Side-chain requirements of a nanobody against a bacterial Rho termination factor N-terminal domain-containing protein

A surface that mixes exposed backbone, nonpolar side chains and charged groups poses a chemical problem: a binder must cover the nonpolar parts while replacing the hydrogen bonds that the polar parts make with water. The target here, a bacterial Rho termination factor N-terminal domain-containing protein, presents such a mixture across its strands, loops and helices. All structures and outcomes below are model predictions, and none comes from experiment.

Target sequence: MKKLEVFQNGVFSATGLPVYQIGTKNEDGTYDITVYDLMDESQAKAKLQELQPETKVEAKPKAKPKAKPTVKLPSKSDLSGMTKIEIEEEMRFHGLELDRRKSKNDLVKEAVAYLKSM

Starting nanobody (VHH): QVQLQESGGGLEQAGDSLRLSCAASGLTSGAYNDGWFRQAPGKEREFVAYISRFYGITYYTNSVKGRFTISRDNAKNTVYLQMNSLKPEDTAVYYCARIPAYRFGTNEKGYDYWGQGTQVTVSS

Predicted complex (target, then binder):
């Protein structure tokens, strides 16, 4: 069973701030993402402690999460240019589980409404 | 199946700039992000740059930071690599590639789709 790790998935281009996620490291050194939240390092480490069974008991860091850097959300035009599978995976990344049995137009409408409510 | 096609390669002098383009056509199963790799003569192919499709997340190999900029035009389904302050060691065949959005990394084995490559030659 692969062990969960915190890793850096690049930086936000607008700010240069590092982006962290949680996943499992493959033999080739790439990561498969398990927790899609875009986090700073402190947030990612705290989340990792919550997720691992038998993680050492440690006082929860009391540092407040810093404000997330500005993240560009997909527009209706971006979503409309995707397949239904791509829309489903993209929206799962933002916390919405879509039903691919619906038409693409319905999926785009649902996704746009969700993103506006964020 | 997606098809990737690079363009914009050429012969440049040190200090010059060049912009590469990677146009994608066709469909993939699942969401993908974009990368650039390069292969100099006699060397293994190496990672250059990565960009996420929608989040403005980028990553660069150290030797190109501050000189190269990856960008994406979602409407055109095209990825660019702006290469400024070119050096002779940037001479290589440049490849665009796609990595599944559930994966991150700089190892070429993690990338599912590849272009044919475009030659960039930088003379001193």
């Amino acid at each position: 069973m692969k062990k969960l790790e915190v890793f850096q998935n690049g930086v936000f281009s607008a700010t240069g701030l590092p982006v962290y996620q949680i996943g499992t490291k493959n033999e080739d050194g790439t990561y498969d993402i398990t927790v899609y939240d875009l986090m700073d390092e402190s947030q990612a480490k705290a989340k990792l402690q919550e997720l691992q069974p038998e993680t050492k008991v440690e006082a929860k860091p009391k540092a407040k999460p810093k404000a997330k850097p500005t993240v560009k959300l997909p527009s209706k035009s971006d979503l409309s240019g995707m397949t239904k599978i791509e829309i489903e995976e993209e929206m799962r990344f933002h916390g919405l589980e879509l039903d691919r049995r619906k038409s693409k137009n319905d999926l785009v409408k649902e996704a746009v409404a969700y993103l506006k409510s964020m | 199946q997606v098809q990737l096609q690079e363009s914009g390669g050429g012969l440049e002098q040190a200090g010059d700039s060049l912009r590469l383009s990677c146009a994608a056509s066709g469909l993939t199963s699942g969401a993908y992000n974009d990368g650039w790799f390069r292969q100099a003569p006699g060397k293994e192919r190496e990672f250059v740059a990565y960009i996420s499709r929608f989040y403005g997340i980028t990553y660069y190999t150290n030797s190109v930071k501050g000189r190269f900029t990856i960008s994406r035009d979602n409407a055109k389904n095209t990825v660019y690599l702006q290469m400024n302050s070119l050096k002779p060691e940037d001479t290589a065949v440049y490849y665009c590639a796609r990595i599944p959005a559930y994966r991150f990394g700089t190892n070429e084995k993690g990338y599912d789709y590849w272009g044919q490559g475009t030659q960039v030659t930088v003379s001193s």

Residues are numbered sequentially along each chain, without an antibody numbering scheme. Every replacement is in the binder, and each mutant is built from and compared with the template, the best design so far.

1. L27→V in CDR1 with G110→I in CDR3 gives what is likely a far poorer binder than the template. Originally, binder L27 rests against target T83, and binder G110 grazes target D28 and T30. The mutant has no reliable pose. A branched side chain may not fit where glycine stood, but the two replacements cannot be separated.

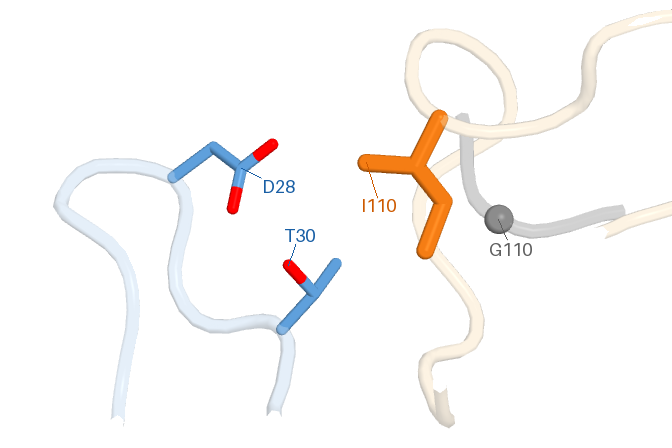
G110→I near target D28 and T30, with the old side chain gray, the new one orange and target residues blue, as in all close-ups. The close-ups each come from a single predicted structure, whose polar contacts are dashed; the text follows the consensus of the predictions, so the two can differ.

2. In the model, Y55→W in CDR2 renders the binder stickier toward the target. The tyrosine lies against target V71, F93 and H94, hydrogen bonding to the last. The tryptophan instead meets target I33, Y36 and L38, a nonpolar group that plausibly suits its broad indole ring. Binder R53 loses its salt bridge to target E86, yet the mutant prevails and becomes the template.

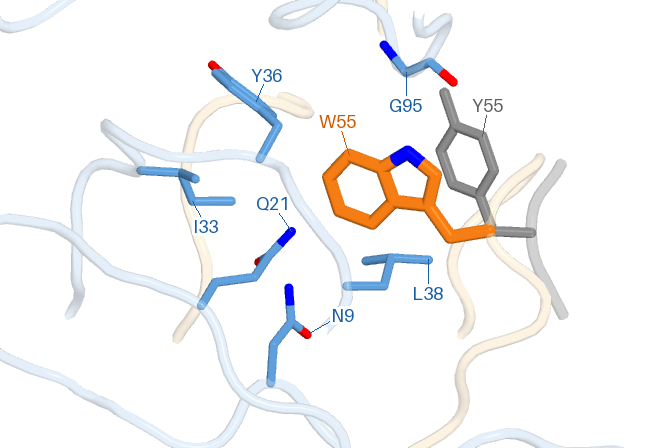
Y55→W among target N9, Q21, I33, Y36, L38 and G95, with the old binder superposed on the new pose.

3. The predicted effect of S29→G in CDR1 with F104→L in CDR3 is to reduce binding greatly. In the template, binder S29 makes a backbone hydrogen bond with target K72, while binder F104 covers target F7 and N9 and pairs its backbone with target Y31. The mutant cannot be placed with confidence. Either a more flexible CDR1 or the missing aromatic ring could be responsible.

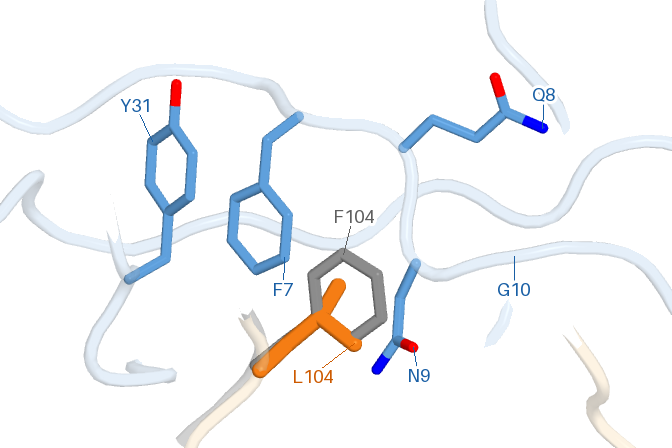
F104→L near target F7, N9 and Y31, superposed on the template's pose.

4. If T58→V in CDR2 and F104→W are made, binding is likely to be better. Valine keeps the backbone hydrogen bond to target V11 and adds contact with target S13. Tryptophan retains the phenylalanine's contacts and gains a hydrogen bond to target N9, presumably through its ring NH; binder I57 now reaches that residue too. Both replacements add to an existing backbone pairing, though neither can take sole credit. Both enter the template.

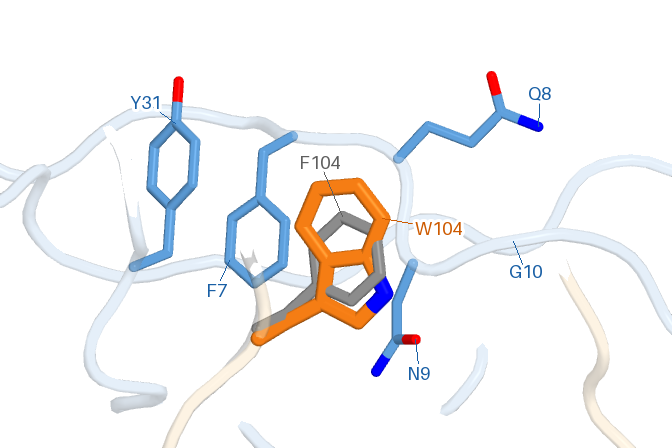
F104→W beside target F7, Q8, N9, G10 and Y31.

5. If the binder takes on G56→R in CDR2 and R103→H in CDR3, its engagement will likely be severely impaired. Position 56 keeps its backbone bonds to target S13 and gains a salt bridge to target D78. Binder R103, however, gives up its salt bridge to target D32 and its contact with target T30, the histidine offering a hydrogen bond and packing against D32. The pose shifts, and binder R53 regains target E86. New salt bridges elsewhere apparently do not compensate, although either replacement may be at fault.

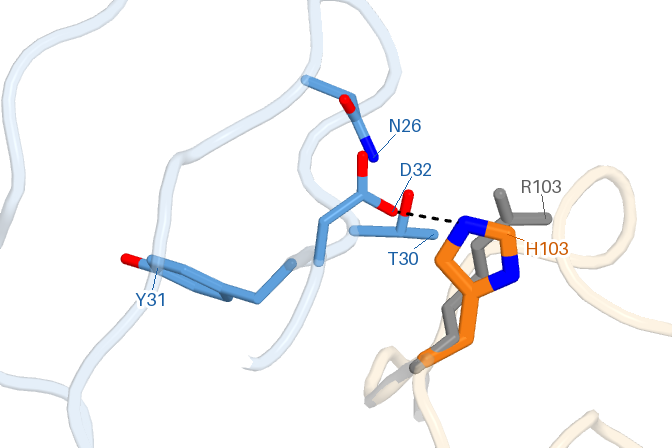
R103→H near target T30, Y31 and D32, with the old binder superposed on the new pose.

6. R53→S with G56→L, both in CDR2, likely makes a poorer binder than the template. Binder R53 only brushes target M118, and serine finds no stable partner. Leucine preserves the backbone bonds to target S13 and adds contact with target G95, so the contacts do not explain the decline. Both mutants that replace G56 fare worse, hinting that glycine suits this loop, but each carries a second replacement.

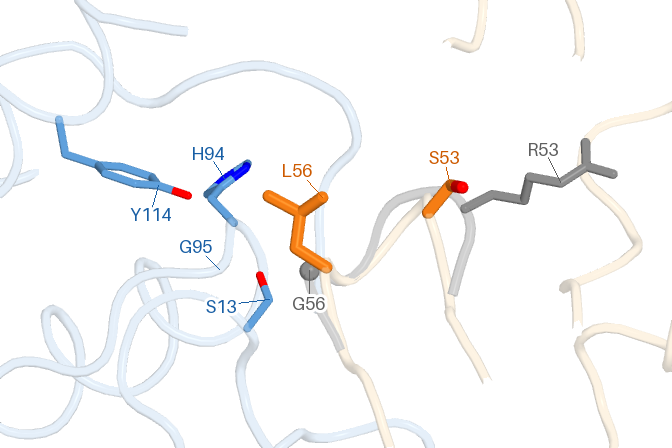
G56→L and R53→S near target S13, H94, G95 and Y114, with the old binder superposed on the new pose.

7. Y59→T in CDR2 with A101→P in CDR3 renders the modelled binder stickier. Binder Y59 rests on target G10, which threonine scarcely reaches. Binder A101 skims target I33 and Y36, whereas proline sits against helical target residues E110 and A113. The pose shifts: binder A31 and Y32 also meet target E110, and binder W55 reaches target S117, while binder Y102 leaves target D32. Proline may stiffen CDR3 in a shape that fits the helix, though its effect is not isolated. This mutant becomes the template.

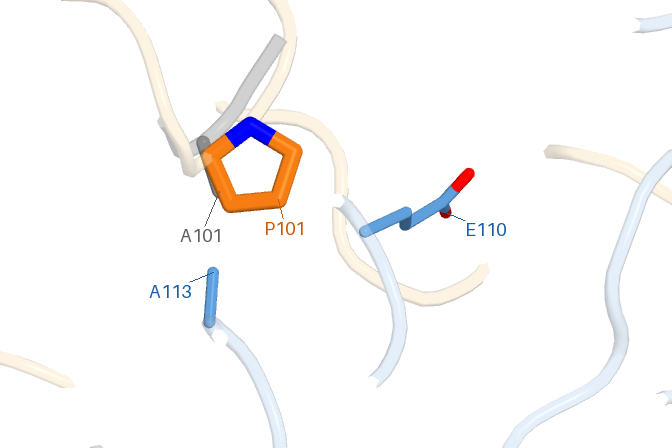
A101→P beside target E110 and A113, with the old binder superposed on the new pose.

8. Y113→R in CDR3 is predicted to reduce binding. The tyrosine hydrogen bonds to target D99 and K102 and lies along K102; arginine holds no lasting contact, perhaps because this loop also carries positive charge. The pose shifts, parting binder A31 and Y32 from target E110 and binder F54 from target Y114. The tyrosine thus seems to help hold the binder against the helix.

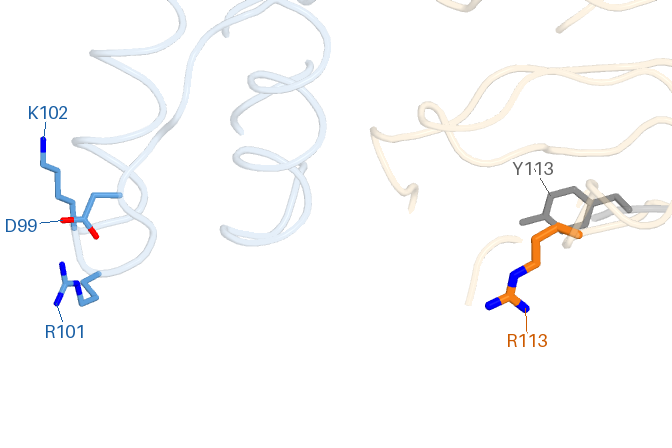
Y113→R near target D99, R101 and K102.

9. If T59→S is made, binding is likely to be comparable. Threonine has only glancing contact with target N9 and G10, and serine with G10 alone. The deleted methyl group appears to contribute little, and the template keeps threonine.

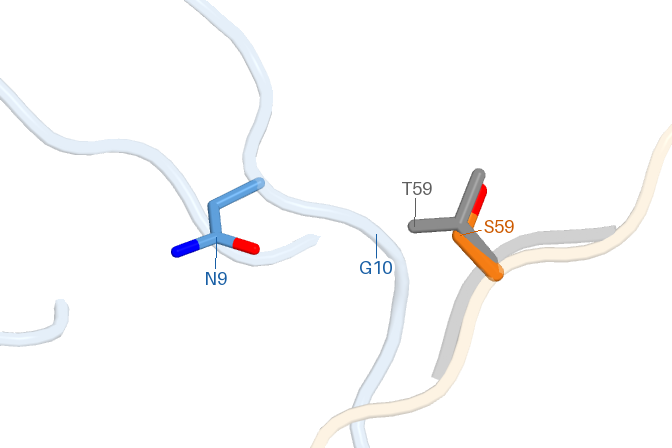
T59→S near target N9 and G10.

10. With I57→F and V58→I in CDR2, engagement will likely be badly impaired. Position 58 keeps its contacts with target V11 and S13. Binder I57 fits against target N9, G10, V19 and L38; phenylalanine trades G10 for target F12, and binder W55 loses target I33 and Y36. The larger ring may dislodge the tryptophan, though V58→I could contribute.

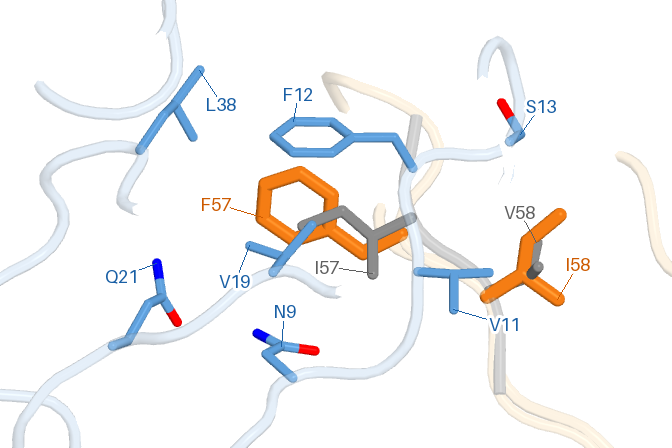
I57→F and V58→I among target N9, V11, F12, S13, V19 and L38.

11. I57→S likely yields a poorer binder than the template. Serine makes only faint contact with target N9, V11, F12, S13 and V19, and binder A31 loses target E110. A small polar group presumably leaves bare the nonpolar surface of target V19 and L38 that isoleucine covers.

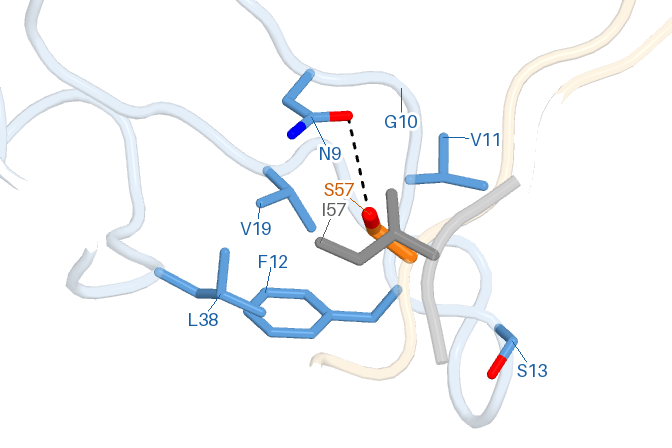
I57→S near target N9, G10, F12, V19 and L38.

12. In the model, T28→S in CDR1 leaves the binder about as sticky as before. Threonine just reaches target E97, while serine rests against it and hydrogen bonds to its backbone. Binder A31 loses target E110, and binder D112 loses its salt bridge to target K102. These changes may offset one another, and the template is retained.

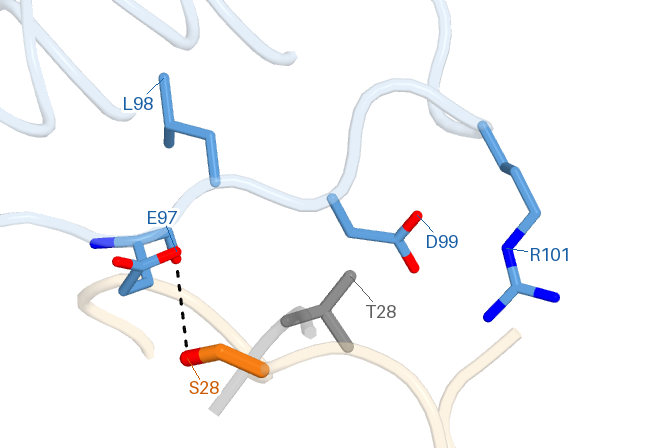
T28→S near target E97, L98, D99 and R101.

13. The expected effect of I57→W is to reduce binding sharply. Isoleucine's fit against target N9, G10, V19 and L38 gives way to no dependable pose. Taken with the serine and phenylalanine mutants, this suggests a space that needs nonpolar filling but is too tight for an aromatic ring.

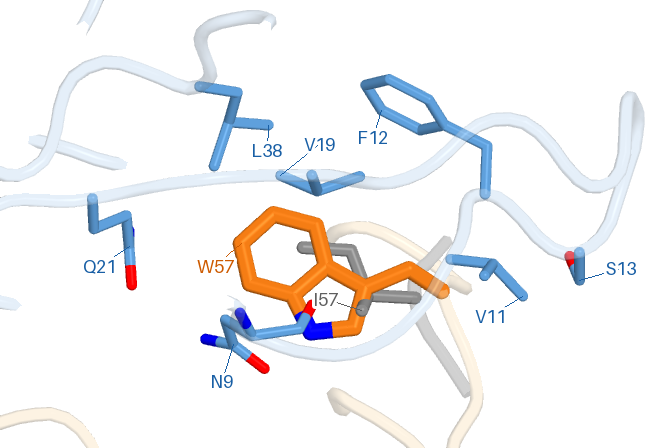
I57→W near target N9, F12, V19, Q21 and L38, superposed on the template's pose.

14. If W104→D is made, binding is likely to be far poorer. Tryptophan covers target F7 and N9 and hydrogen bonds to N9 and the backbone of target Y31; with aspartate, no credible pose emerges. A short, strongly hydrated carboxylate is probably a poor substitute against F7. The leucine mutant is likewise consistent with a need for an aromatic ring.

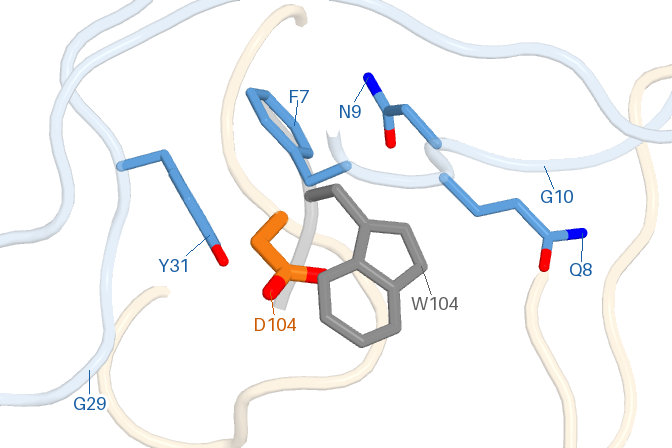
W104→D near target F7, N9, G10 and Y31.

15. If the binder takes on K109→R and Y113→V in CDR3, its engagement will likely be impaired. Arginine contacts target D28 as lysine does, but valine loses the tyrosine's bonds to target D99 and K102. The pose shifts, breaking the same contacts with target E110 and Y114 as under Y113→R. The resemblance points to position 113 as the likelier cause.

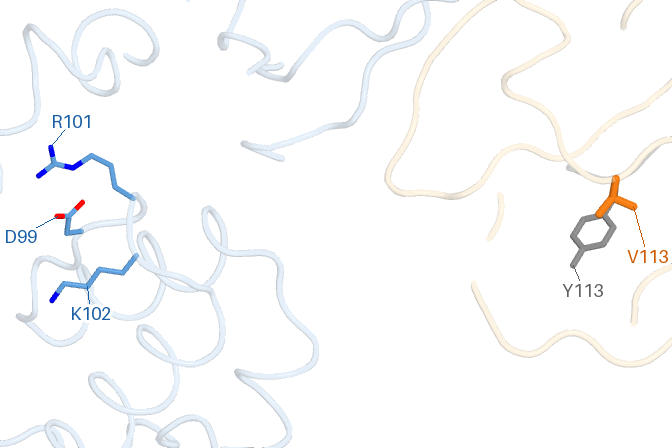
Y113→V near target D99, R101 and K102.

16. Y102→F with Y113→I, both in CDR3, is likely a poorer binder than the template. Position 102 keeps its backbone bond to target I33 but exchanges target K109 and E110 for target P69. Isoleucine retains none of the contacts with target D99 and K102. As the pose shifts, binder A31 and Y32 leave target E110, and binder W55 leaves target I33. Removing Y113 may suffice to explain this, so the value of the Y102 hydroxyl remains unresolved.

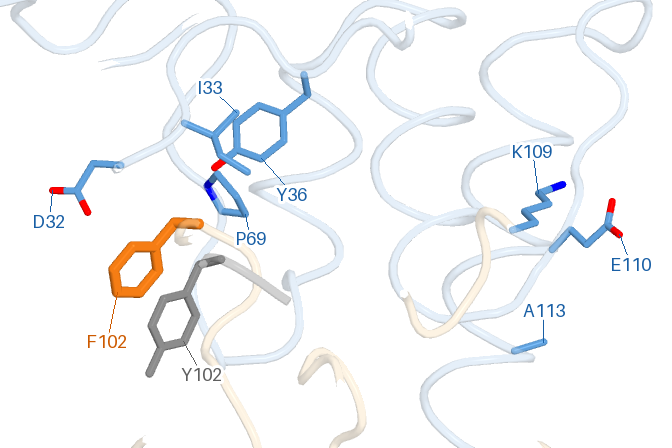
Y102→F among target D32, I33, P69, K109 and E110.

17. V58→I with Y113→R renders the binder less sticky in the model. Isoleucine keeps valine's contacts and adds packing on target V11. Arginine again lets go of target D99 and K102, and the shifted pose loses contacts with target E110 and Y114. The outcome resembles Y113→R alone, suggesting that the extra carbon at 58 matters little.

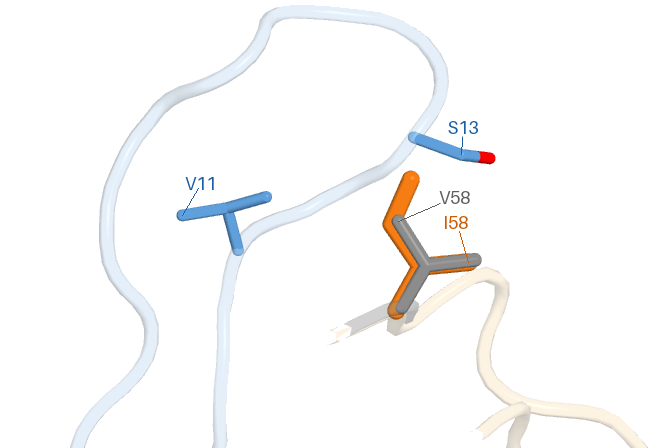
V58→I beside target V11 and S13, with the old binder superposed on the new pose.

18. G105→Y in CDR3 is predicted to reduce binding drastically. Glycine lightly touches target T30, and the mutant has no trustworthy pose. Tyrosine may crowd the target or prevent a backbone turn beside binder W104; slight contact evidently does not imply spare room.

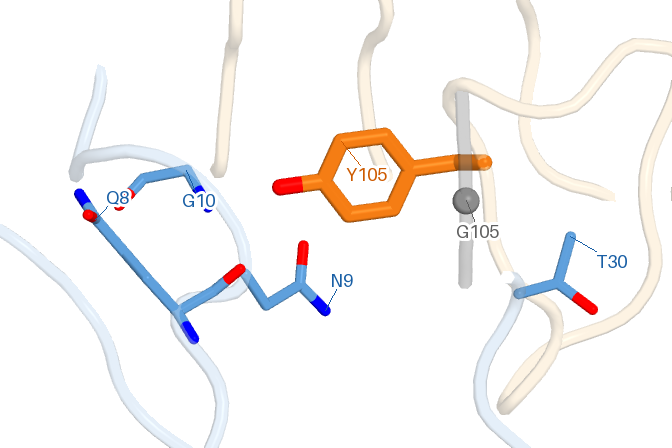
G105→Y near target Q8, N9, G10 and T30, superposed on the template's pose.

The best design is the seventh mutant, carrying Y55→W, T58→V, Y59→T, A101→P and F104→W. It is predicted to bind far better than the starting nanobody, with a confidently modelled interface.

Final sequence: QVQLQESGGGLEQAGDSLRLSCAASGLTSGAYNDGWFRQAPGKEREFVAYISRFWGIVTYTNSVKGRFTISRDNAKNTVYLQMNSLKPEDTAVYYCARIPPYRWGTNEKGYDYWGQGTQVTVSS

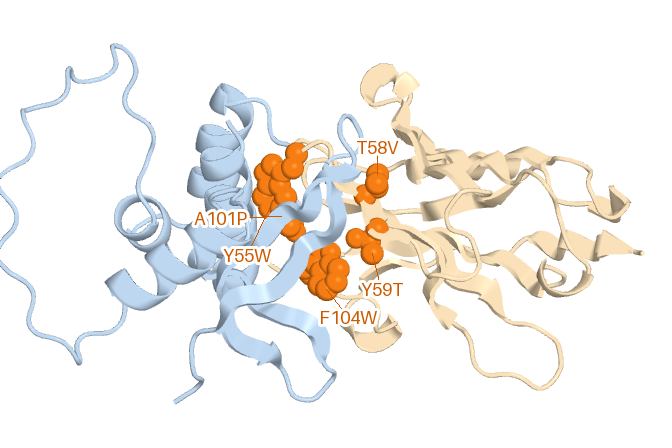
The final complex, with the target pale blue, the binder pale orange and side chains that differ from the start as orange spheres.

The predictions favor a binder that pairs backbone with the target on two fronts: binder 56 and 58 with target S13 and V11, and binder 102 and 104 with target I33 and Y31. Around these bonds, they favor tryptophan at binder 55 against target I33, Y36 and L38, a medium aliphatic side chain at 57 against target V19 and L38, and an aromatic ring at 104, probably best tryptophan, over target F7 and N9. Tyrosine at binder 113 is preferred for hydrogen bonding to target D99 and K102.

With less certainty, since these are tested only in pairs, the predictions favor valine at binder 58, proline at 101 against the target helix, arginine at 103 opposite target D32, and glycine at 56 and 110. Binder 28 and 59 accept serine or threonine. They disfavor aromatic or small polar residues at binder 57, a carboxylate at 104, bulk in place of G105, and the loss of Y113.